Designing a nanobody against Elongin-B

The target is Elongin-B: MDVFLMIRRHKTTIFTDAKESTTVYELKRIVEGILKRPPEDQRLYKDDQLLEDSKTLGDCGFTSLTARPQAPATVGLAFRVNDEMFEQLHIEAFSSPPELPDVMKPQDSGSTANEQAVQ

The starting nanobody, numbered sequentially along its chain rather than by an antibody scheme, is: EVQLVESGGGVVQPGGSLRLSCAASGFTVGDYKMSWVRQAPGKGPEWVSWIKAKSGDTFYADSVKGRFTISRDNSKNTLYLQMNSLRPEDTALYYCARDYSSDDGRRVFYSSQGTLVTVSS

Here is the predicted structure of the unmutated complex.
Amino acid sequence: MDVFLMIRRHKTTIFTDAKESTTVYELKRIVEGILKRPPEDQRLYKDDQLLEDSKTLGDCGFTSLTARPQAPATVGLAFRVNDEMFEQLHIEAFSSPPELPDVMKPQDSGSTANEQAVQ
Amino acid sequence: EVQLVESGGGVVQPGGSLRLSCAASGFTVGDYKMSWVRQAPGKGPEWVSWIKAKSGDTFYADSVKGRFTISRDNSKNTLYLQMNSLRPEDTALYYCARDYSSDDGRRVFYSSQGTLVTVSS
């Protein structure tokens, strides 16, 4: 089953698809190919929970029902800063969109769509 | 460190034009497929245009074809999007991205900043 992720650190985002059977380690290899940091220098998070390398994304709670293309799930990323410590997890919010023209406004105004723009 | 900084967004009336810029650092824009991706509130990302590494061949989504033009200036390490005949549905945050997408799926690197385009009368 396909899952869609935003791997986020500071101002940086990697959008990618993956499988529920993809491991956390394999996701770190994708990050390595793009950001040039080896898996041992990475920590990945679901919310505040540190993810273990051997677990699948499905085991971590990323499913095709909750990690969709139009509403991808967030994976937090933190890098090692030295031999003994990692940086704190920090993700910059996306810029808030302006109020849309009437034709663009959401049909379901009760949704939490504004949380996509929250700092 | 790899960075992408978008600028040039703003408020414009329907039918107007804007030119977006994306200053890249930490890599050479001509070495990568580069794209412009937009996201309106409550919607998923939409790939509006991309330019191939090396060759510079350009591609456009049907929704913007004939109105938008992607280009790059390798001497300034900058990607551009010229947007003409703007419509209210073009209102979105626009991101430039290093694009790793293939037949196997979508994969892009981009900044959380973007540049905001608002088209309203």

Every structure and every change in binding described here is predicted, not measured.

The first trial, D104Y+V108L, is predicted to outperform the starting design. Binder position 108 shares a backbone hydrogen bond with F15, on a strand of the target, and the longer leucine keeps that bond while also resting against F15. Position 104 only grazes target D17, whether as aspartate or tyrosine. Elsewhere, binder G44 gains a hydrogen bond to target Q70 and binder Q113 adds bonds to target A93 and S95, while binder R98 loses its bond to target I34 and binder S112 its packing against target K11 and F94. The trial cannot divide the credit, and both substitutions go forward in the incumbent, the best design so far.

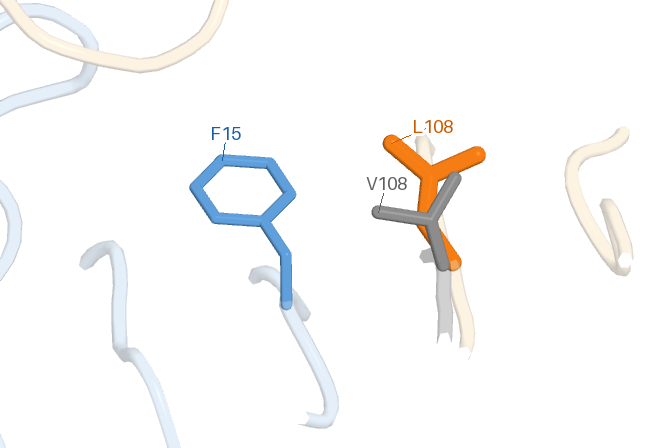
V108L beside target F15, with the old side chain in gray, the new one in orange and the target in blue. Here and below, any dashes link polar atoms that lie close in one sampled model; a bond that most other predictions lack is treated as absent in the text.

Next, R107G+Y110T is a large predicted regression from the incumbent. Binder R107 hydrogen-bonds to target T16 and lies against the target's helix residues I30 and I34, while binder Y110 pairs its backbone with target T13 and leans on it. With both side chains cut back, the nanobody cannot be placed reliably on the target. Either loss could be responsible.

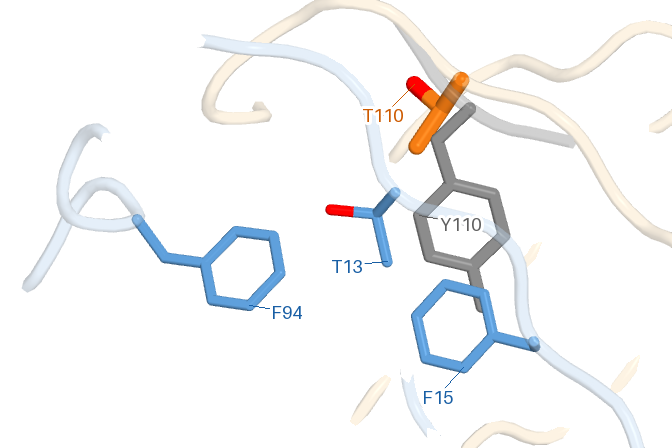
Y110T with target T13, F15 and F94.

If I had to sum up the prediction for Y100N+Y104F, it'd be far worse. No dependable binding arrangement emerges. In the incumbent, Y100 covers target I34 and Y104 hardly reaches target D17, so the small, polar asparagine facing a hydrophobic residue is the likelier cause, though the pair cannot establish that.

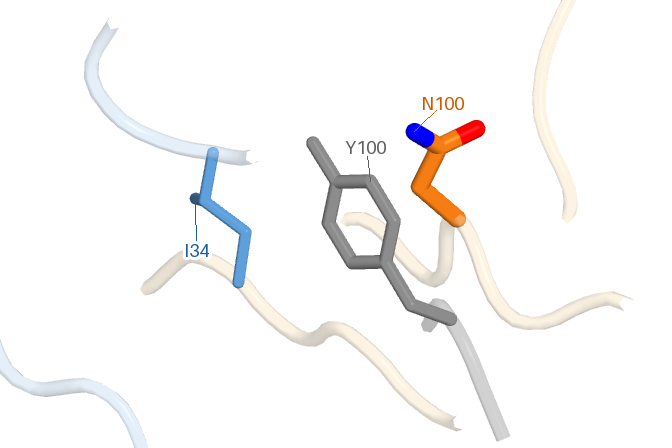
Y100N near target I34, with the variant overlaid on the earlier design's pose.

Tried alone, Y100W is predicted to underperform the incumbent. Tryptophan still meets target I34, but the nanobody shifts and its L108 no longer nestles against target F15. The larger ring may fit only at some cost to the neighboring interface.

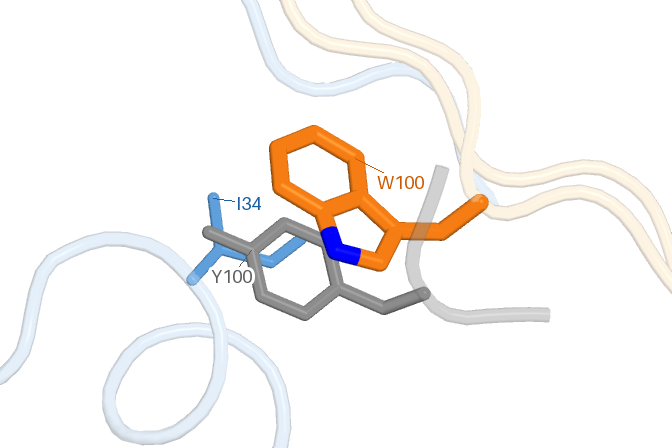
Y100W beside target I34.

With Y100F, the computed result is a regression from the incumbent. Phenylalanine is tyrosine without the hydroxyl, and it keeps the contact with target I34. The hydroxyl therefore seems to contribute, although the contacts do not show how.

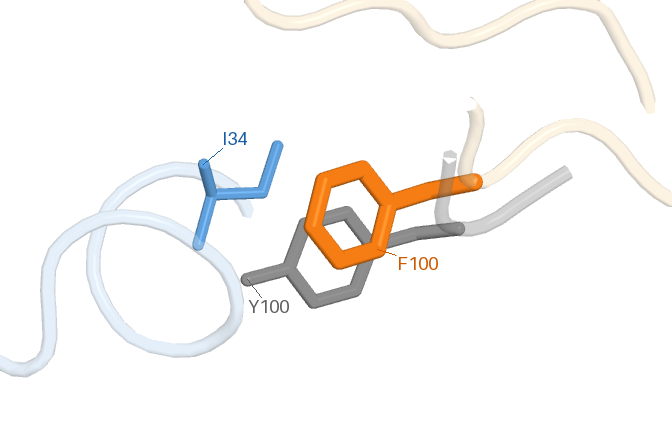
Y100F beside target I34.

Summed up briefly, the prediction for Y100I is far worse. The tyrosine ring that lay on target I34 becomes a branched aliphatic group, and the complex can no longer be modelled with confidence. Since the aromatic replacements cost less, this spot probably needs a flat ring as well as hydrophobicity. The binder keeps Y100.

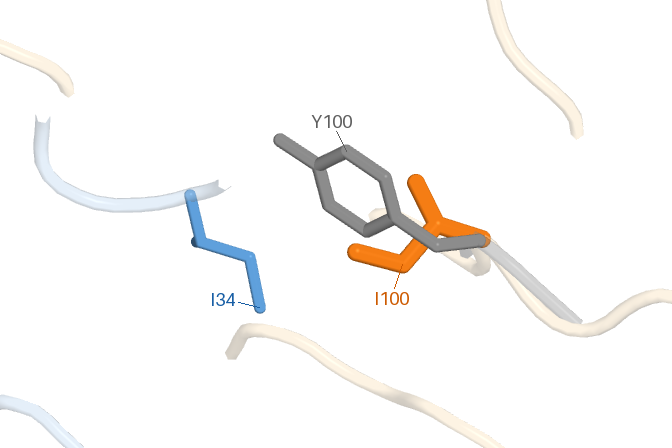
Y100I beside target I34.

R107V is expected to underperform the incumbent by a wide margin. The binder's arginine reaches both T16 on the target's strand and I30 and I34 on its helix, whereas the valine variant finds no convincing placement. Valine has no hydrogen-bonding group on its side chain and is probably too short to span that gap.

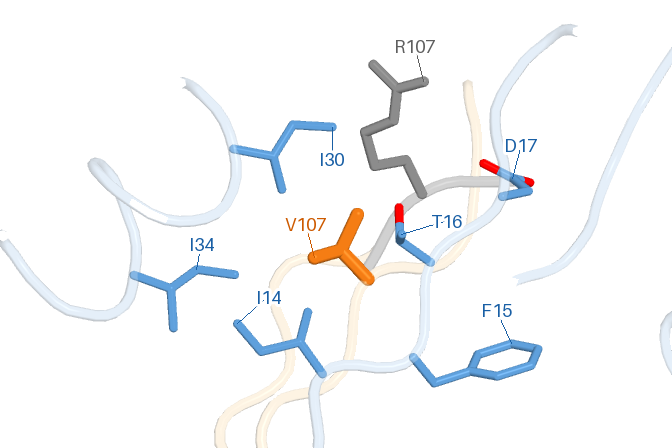
R107V among target I14, F15, T16, D17, I30 and I34.

The trial of R107F gives a steep predicted regression. Phenylalanine offers plenty of hydrophobic surface for target I30 and I34, though nothing to replace the hydrogen bond to target T16, and its bound position is left uncertain. Hydrophobic bulk alone apparently cannot stand in for arginine.

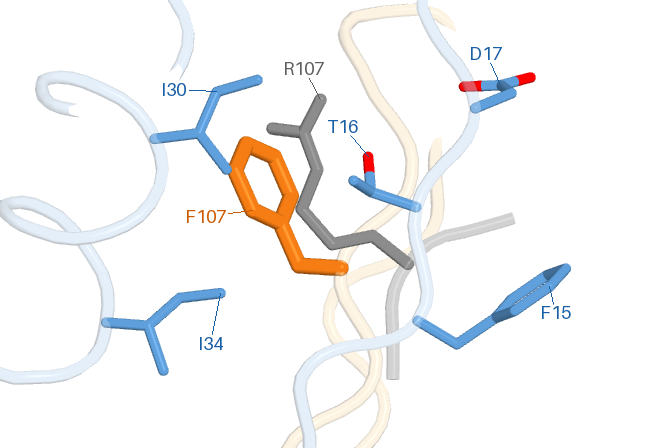
R107F overlaid on the earlier design's pose, with target F15, T16, D17, I30 and I34.

In a word, the prediction for R107M is worse. Methionine preserves the packing against target I30 and I34 but gives up the hydrogen bond to target T16. The nanobody moves, and its Q113 loses a backbone pairing with target S95. The penalty is milder than with valine or phenylalanine, suggesting that a long, flexible chain does part of arginine's job.

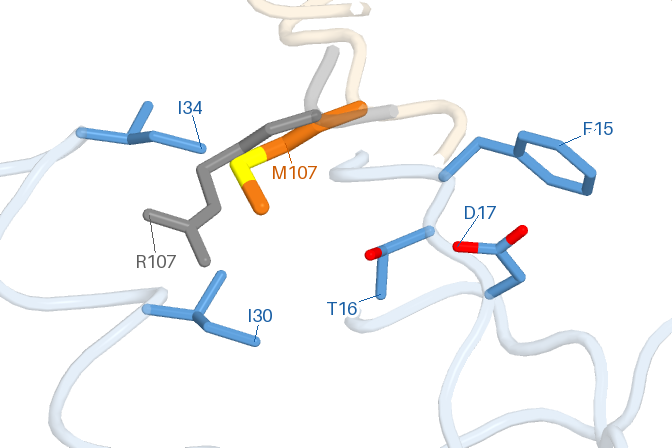
R107M among target F15, T16, D17, I30 and I34.

R106G is predicted to fall far short of the incumbent. Binder R106 lies against target F15, and without that side chain there is no trustworthy model of the complex. Glycine also makes a backbone more flexible, so it may loosen the loop as well as remove a contact.

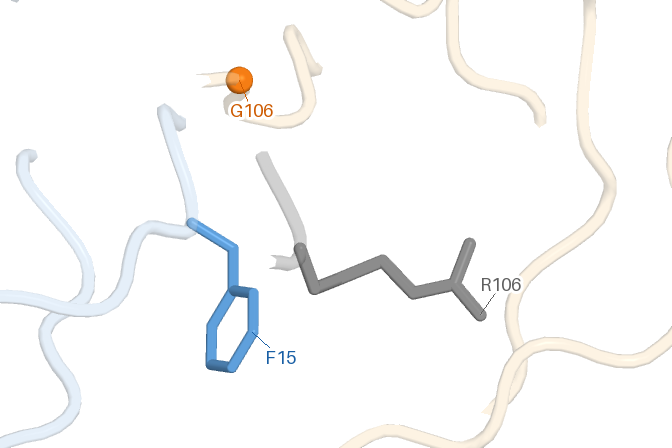
R106G near target F15, with the variant overlaid on the earlier design's pose.

F109M comes out as a predicted improvement on the incumbent. Phenylalanine touches target T12, I34 and L35, while methionine settles against target I14 and I34 as the nanobody repositions. Binder Y110 now packs against target F94, and binder S112 regains its packing with target K11 and F94. In exchange, binder L108 loses its packing with target F15, and binder Q113 gives up the bonds to target A93 and S95 that it gained earlier. A flexible side chain may fit between the target's strand and helix more easily than a rigid ring. F109M joins D104Y+V108L in the new incumbent.

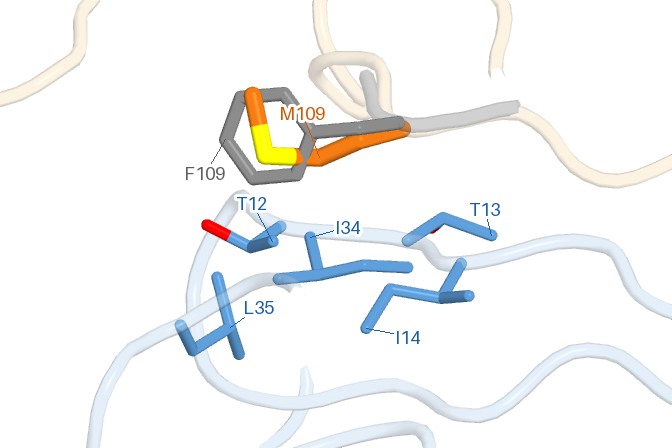
F109M among target T12, T13, I14, I34 and L35.

If I had to sum up R107Y, I'd call it far worse in the prediction. In this incumbent, arginine hydrogen-bonds to target T16 and packs along target T16, I30 and I34. Tyrosine, in a shifted complex, still touches T16 and I30 but loses both the hydrogen bond and I34. Its hydroxyl does not seem to replace arginine's polar tip.

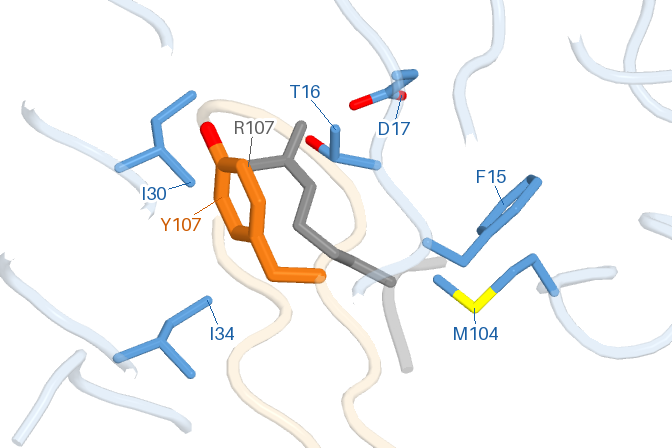
R107Y with target F15, T16, D17, I30, I34 and M104, and the old binder overlaid on the new pose.

Against the incumbent, R107H is predicted to underperform badly. Histidine keeps the hydrogen bond to target T16 and the packing with target T16, I30 and I34, so its own contacts do not explain the result. The nanobody does shift, and its Y95 comes away from target F94. Perhaps the shorter side chain reaches the same partners only by pulling the rest of the binder out of place.

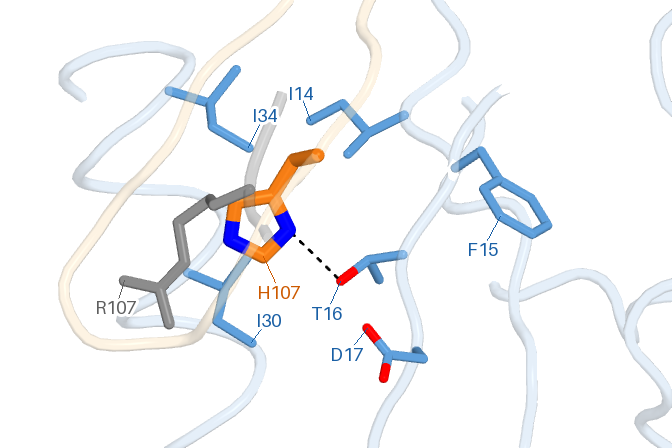
R107H among target I14, F15, T16, D17, I30 and I34.

For Y110H, the prediction is a regression from the incumbent. Histidine retains the backbone bond and packing with target T13 but loses target F94. The binder resettles, and its Q113 and G114 gain backbone hydrogen bonds to target S95. These apparently do not make up for having the larger aromatic ring against F94.

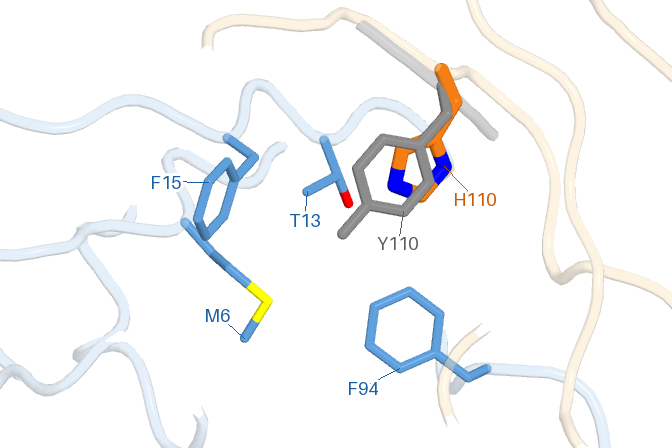
Y110H with target M6, T13, F15 and F94.

Put briefly, the computed verdict on R107M+L108K is far worse. The variant has no reliable placement, so the fate of the incumbent's contacts with target F15, T16, I30 and I34 cannot be read. R107M alone cost less, which hints that lysine is unwelcome beside the hydrophobic F15, but that comparison comes from an earlier incumbent.

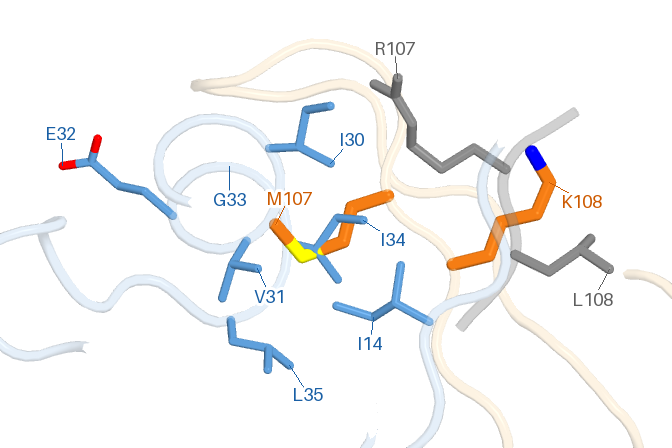
R107M+L108K overlaid on the earlier design's pose, with target I14 and I30 through L35.

R107K is predicted to underperform the incumbent. Lysine keeps the positive charge, but the binder shifts and the side chain touches only target I30, losing target T16 and I34. Like methionine, it costs less than the rings or valine. Length and flexibility seem to help, but charge alone does not reproduce arginine's broad, hydrogen-bonding guanidinium group.

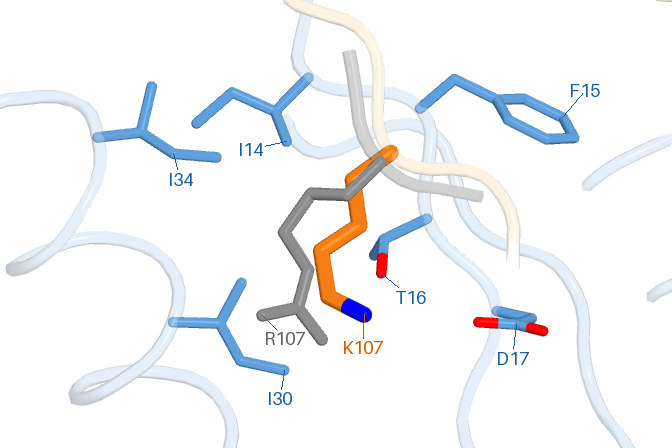
R107K among target I14, F15, T16, D17, I30 and I34.

G105R brings a large predicted improvement on the incumbent. The arginine, like the glycine before it, only brushes target D17. The new contacts appear next door: as the nanobody adjusts, its R106 packs against target F4 and gains a hydrogen bond from its backbone to target D17. Replacing glycine may steady the loop, and a positive charge may suit the nearby acidic D17, although no salt bridge is seen. G105R is carried forward.

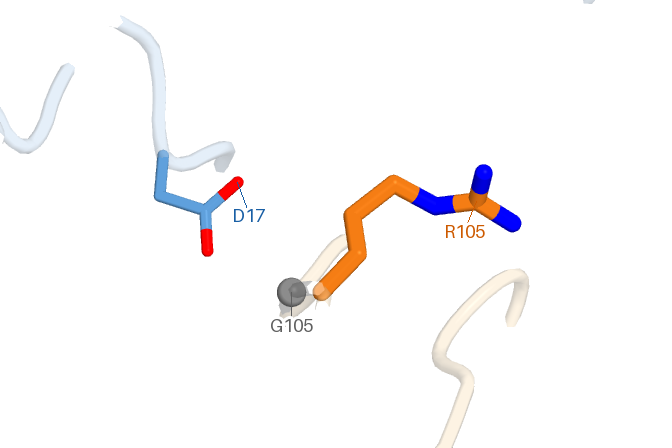
G105R beside target D17.

If I had to sum up the prediction for L108V in a word, it'd be worse. Restoring the starting valine keeps the backbone bond with target F15. Binder M109 picks up target I14 and binder Q113 picks up target K11, but binder R106 loses target F4. This trial isolates a benefit of leucine in the present design, possibly an indirect one through the way the loop sits.

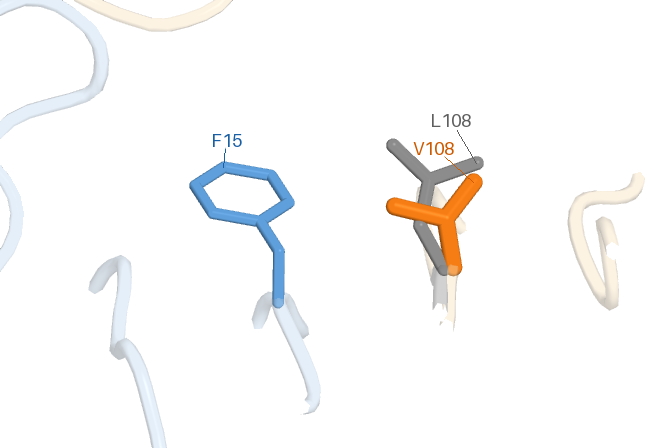
L108V beside target F15.

The best design overall carries D104Y+G105R+V108L+F109M. Its interface is modelled with confidence, and it is predicted to bind far better than the starting nanobody.

Its sequence is: EVQLVESGGGVVQPGGSLRLSCAASGFTVGDYKMSWVRQAPGKGPEWVSWIKAKSGDTFYADSVKGRFTISRDNSKNTLYLQMNSLRPEDTALYYCARDYSSDYRRRLMYSSQGTLVTVSS

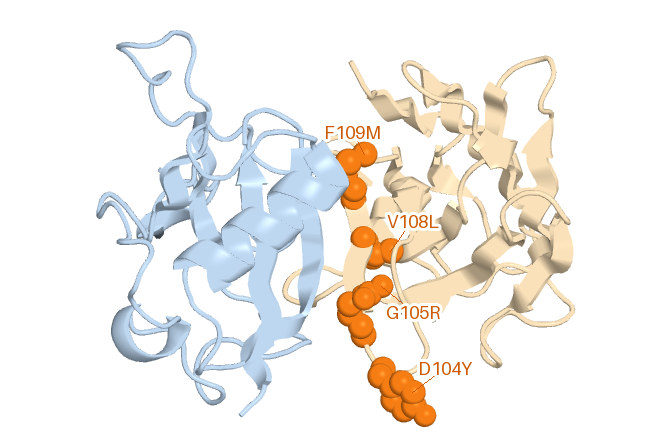
The whole final complex, with the target in pale blue, the binder in pale orange and the side chains that differ from the start as orange spheres.

Against Elongin-B, the predictions favor a binder that runs its backbone alongside the target's strand. Binder R106, L108, Y110 and S112 pair with target D17, F15, T13 and K11 respectively, while nearby side chains reach the helix at target I30 and I34 and the loop around target F94. The nanobody's framework adds support, with its P45 and W47 against target F15 and its Y95 against target F94.

On the helix side, the predictions favor arginine at binder position 107, where it combines a long reach with a hydrogen bond to target T16 and beats every replacement tried. They prefer tyrosine at binder position 100 and flexible methionine at 109, both against target I34. Elsewhere on the binder, they favor tyrosine at 110 to reach target F94, leucine over valine at 108, and arginine over glycine at both 105 and 106. Binder Y104 is retained, but its contribution is never isolated.

The changes to avoid, by these predictions, are short or ring-shaped side chains at binder position 107, loss of the aromatic ring at 100, glycine at 106 and a smaller ring at 110. Even a substitution that keeps its local contacts can fare worse, so the favored side chains appear to be those that also leave the rest of the nanobody well seated on the target.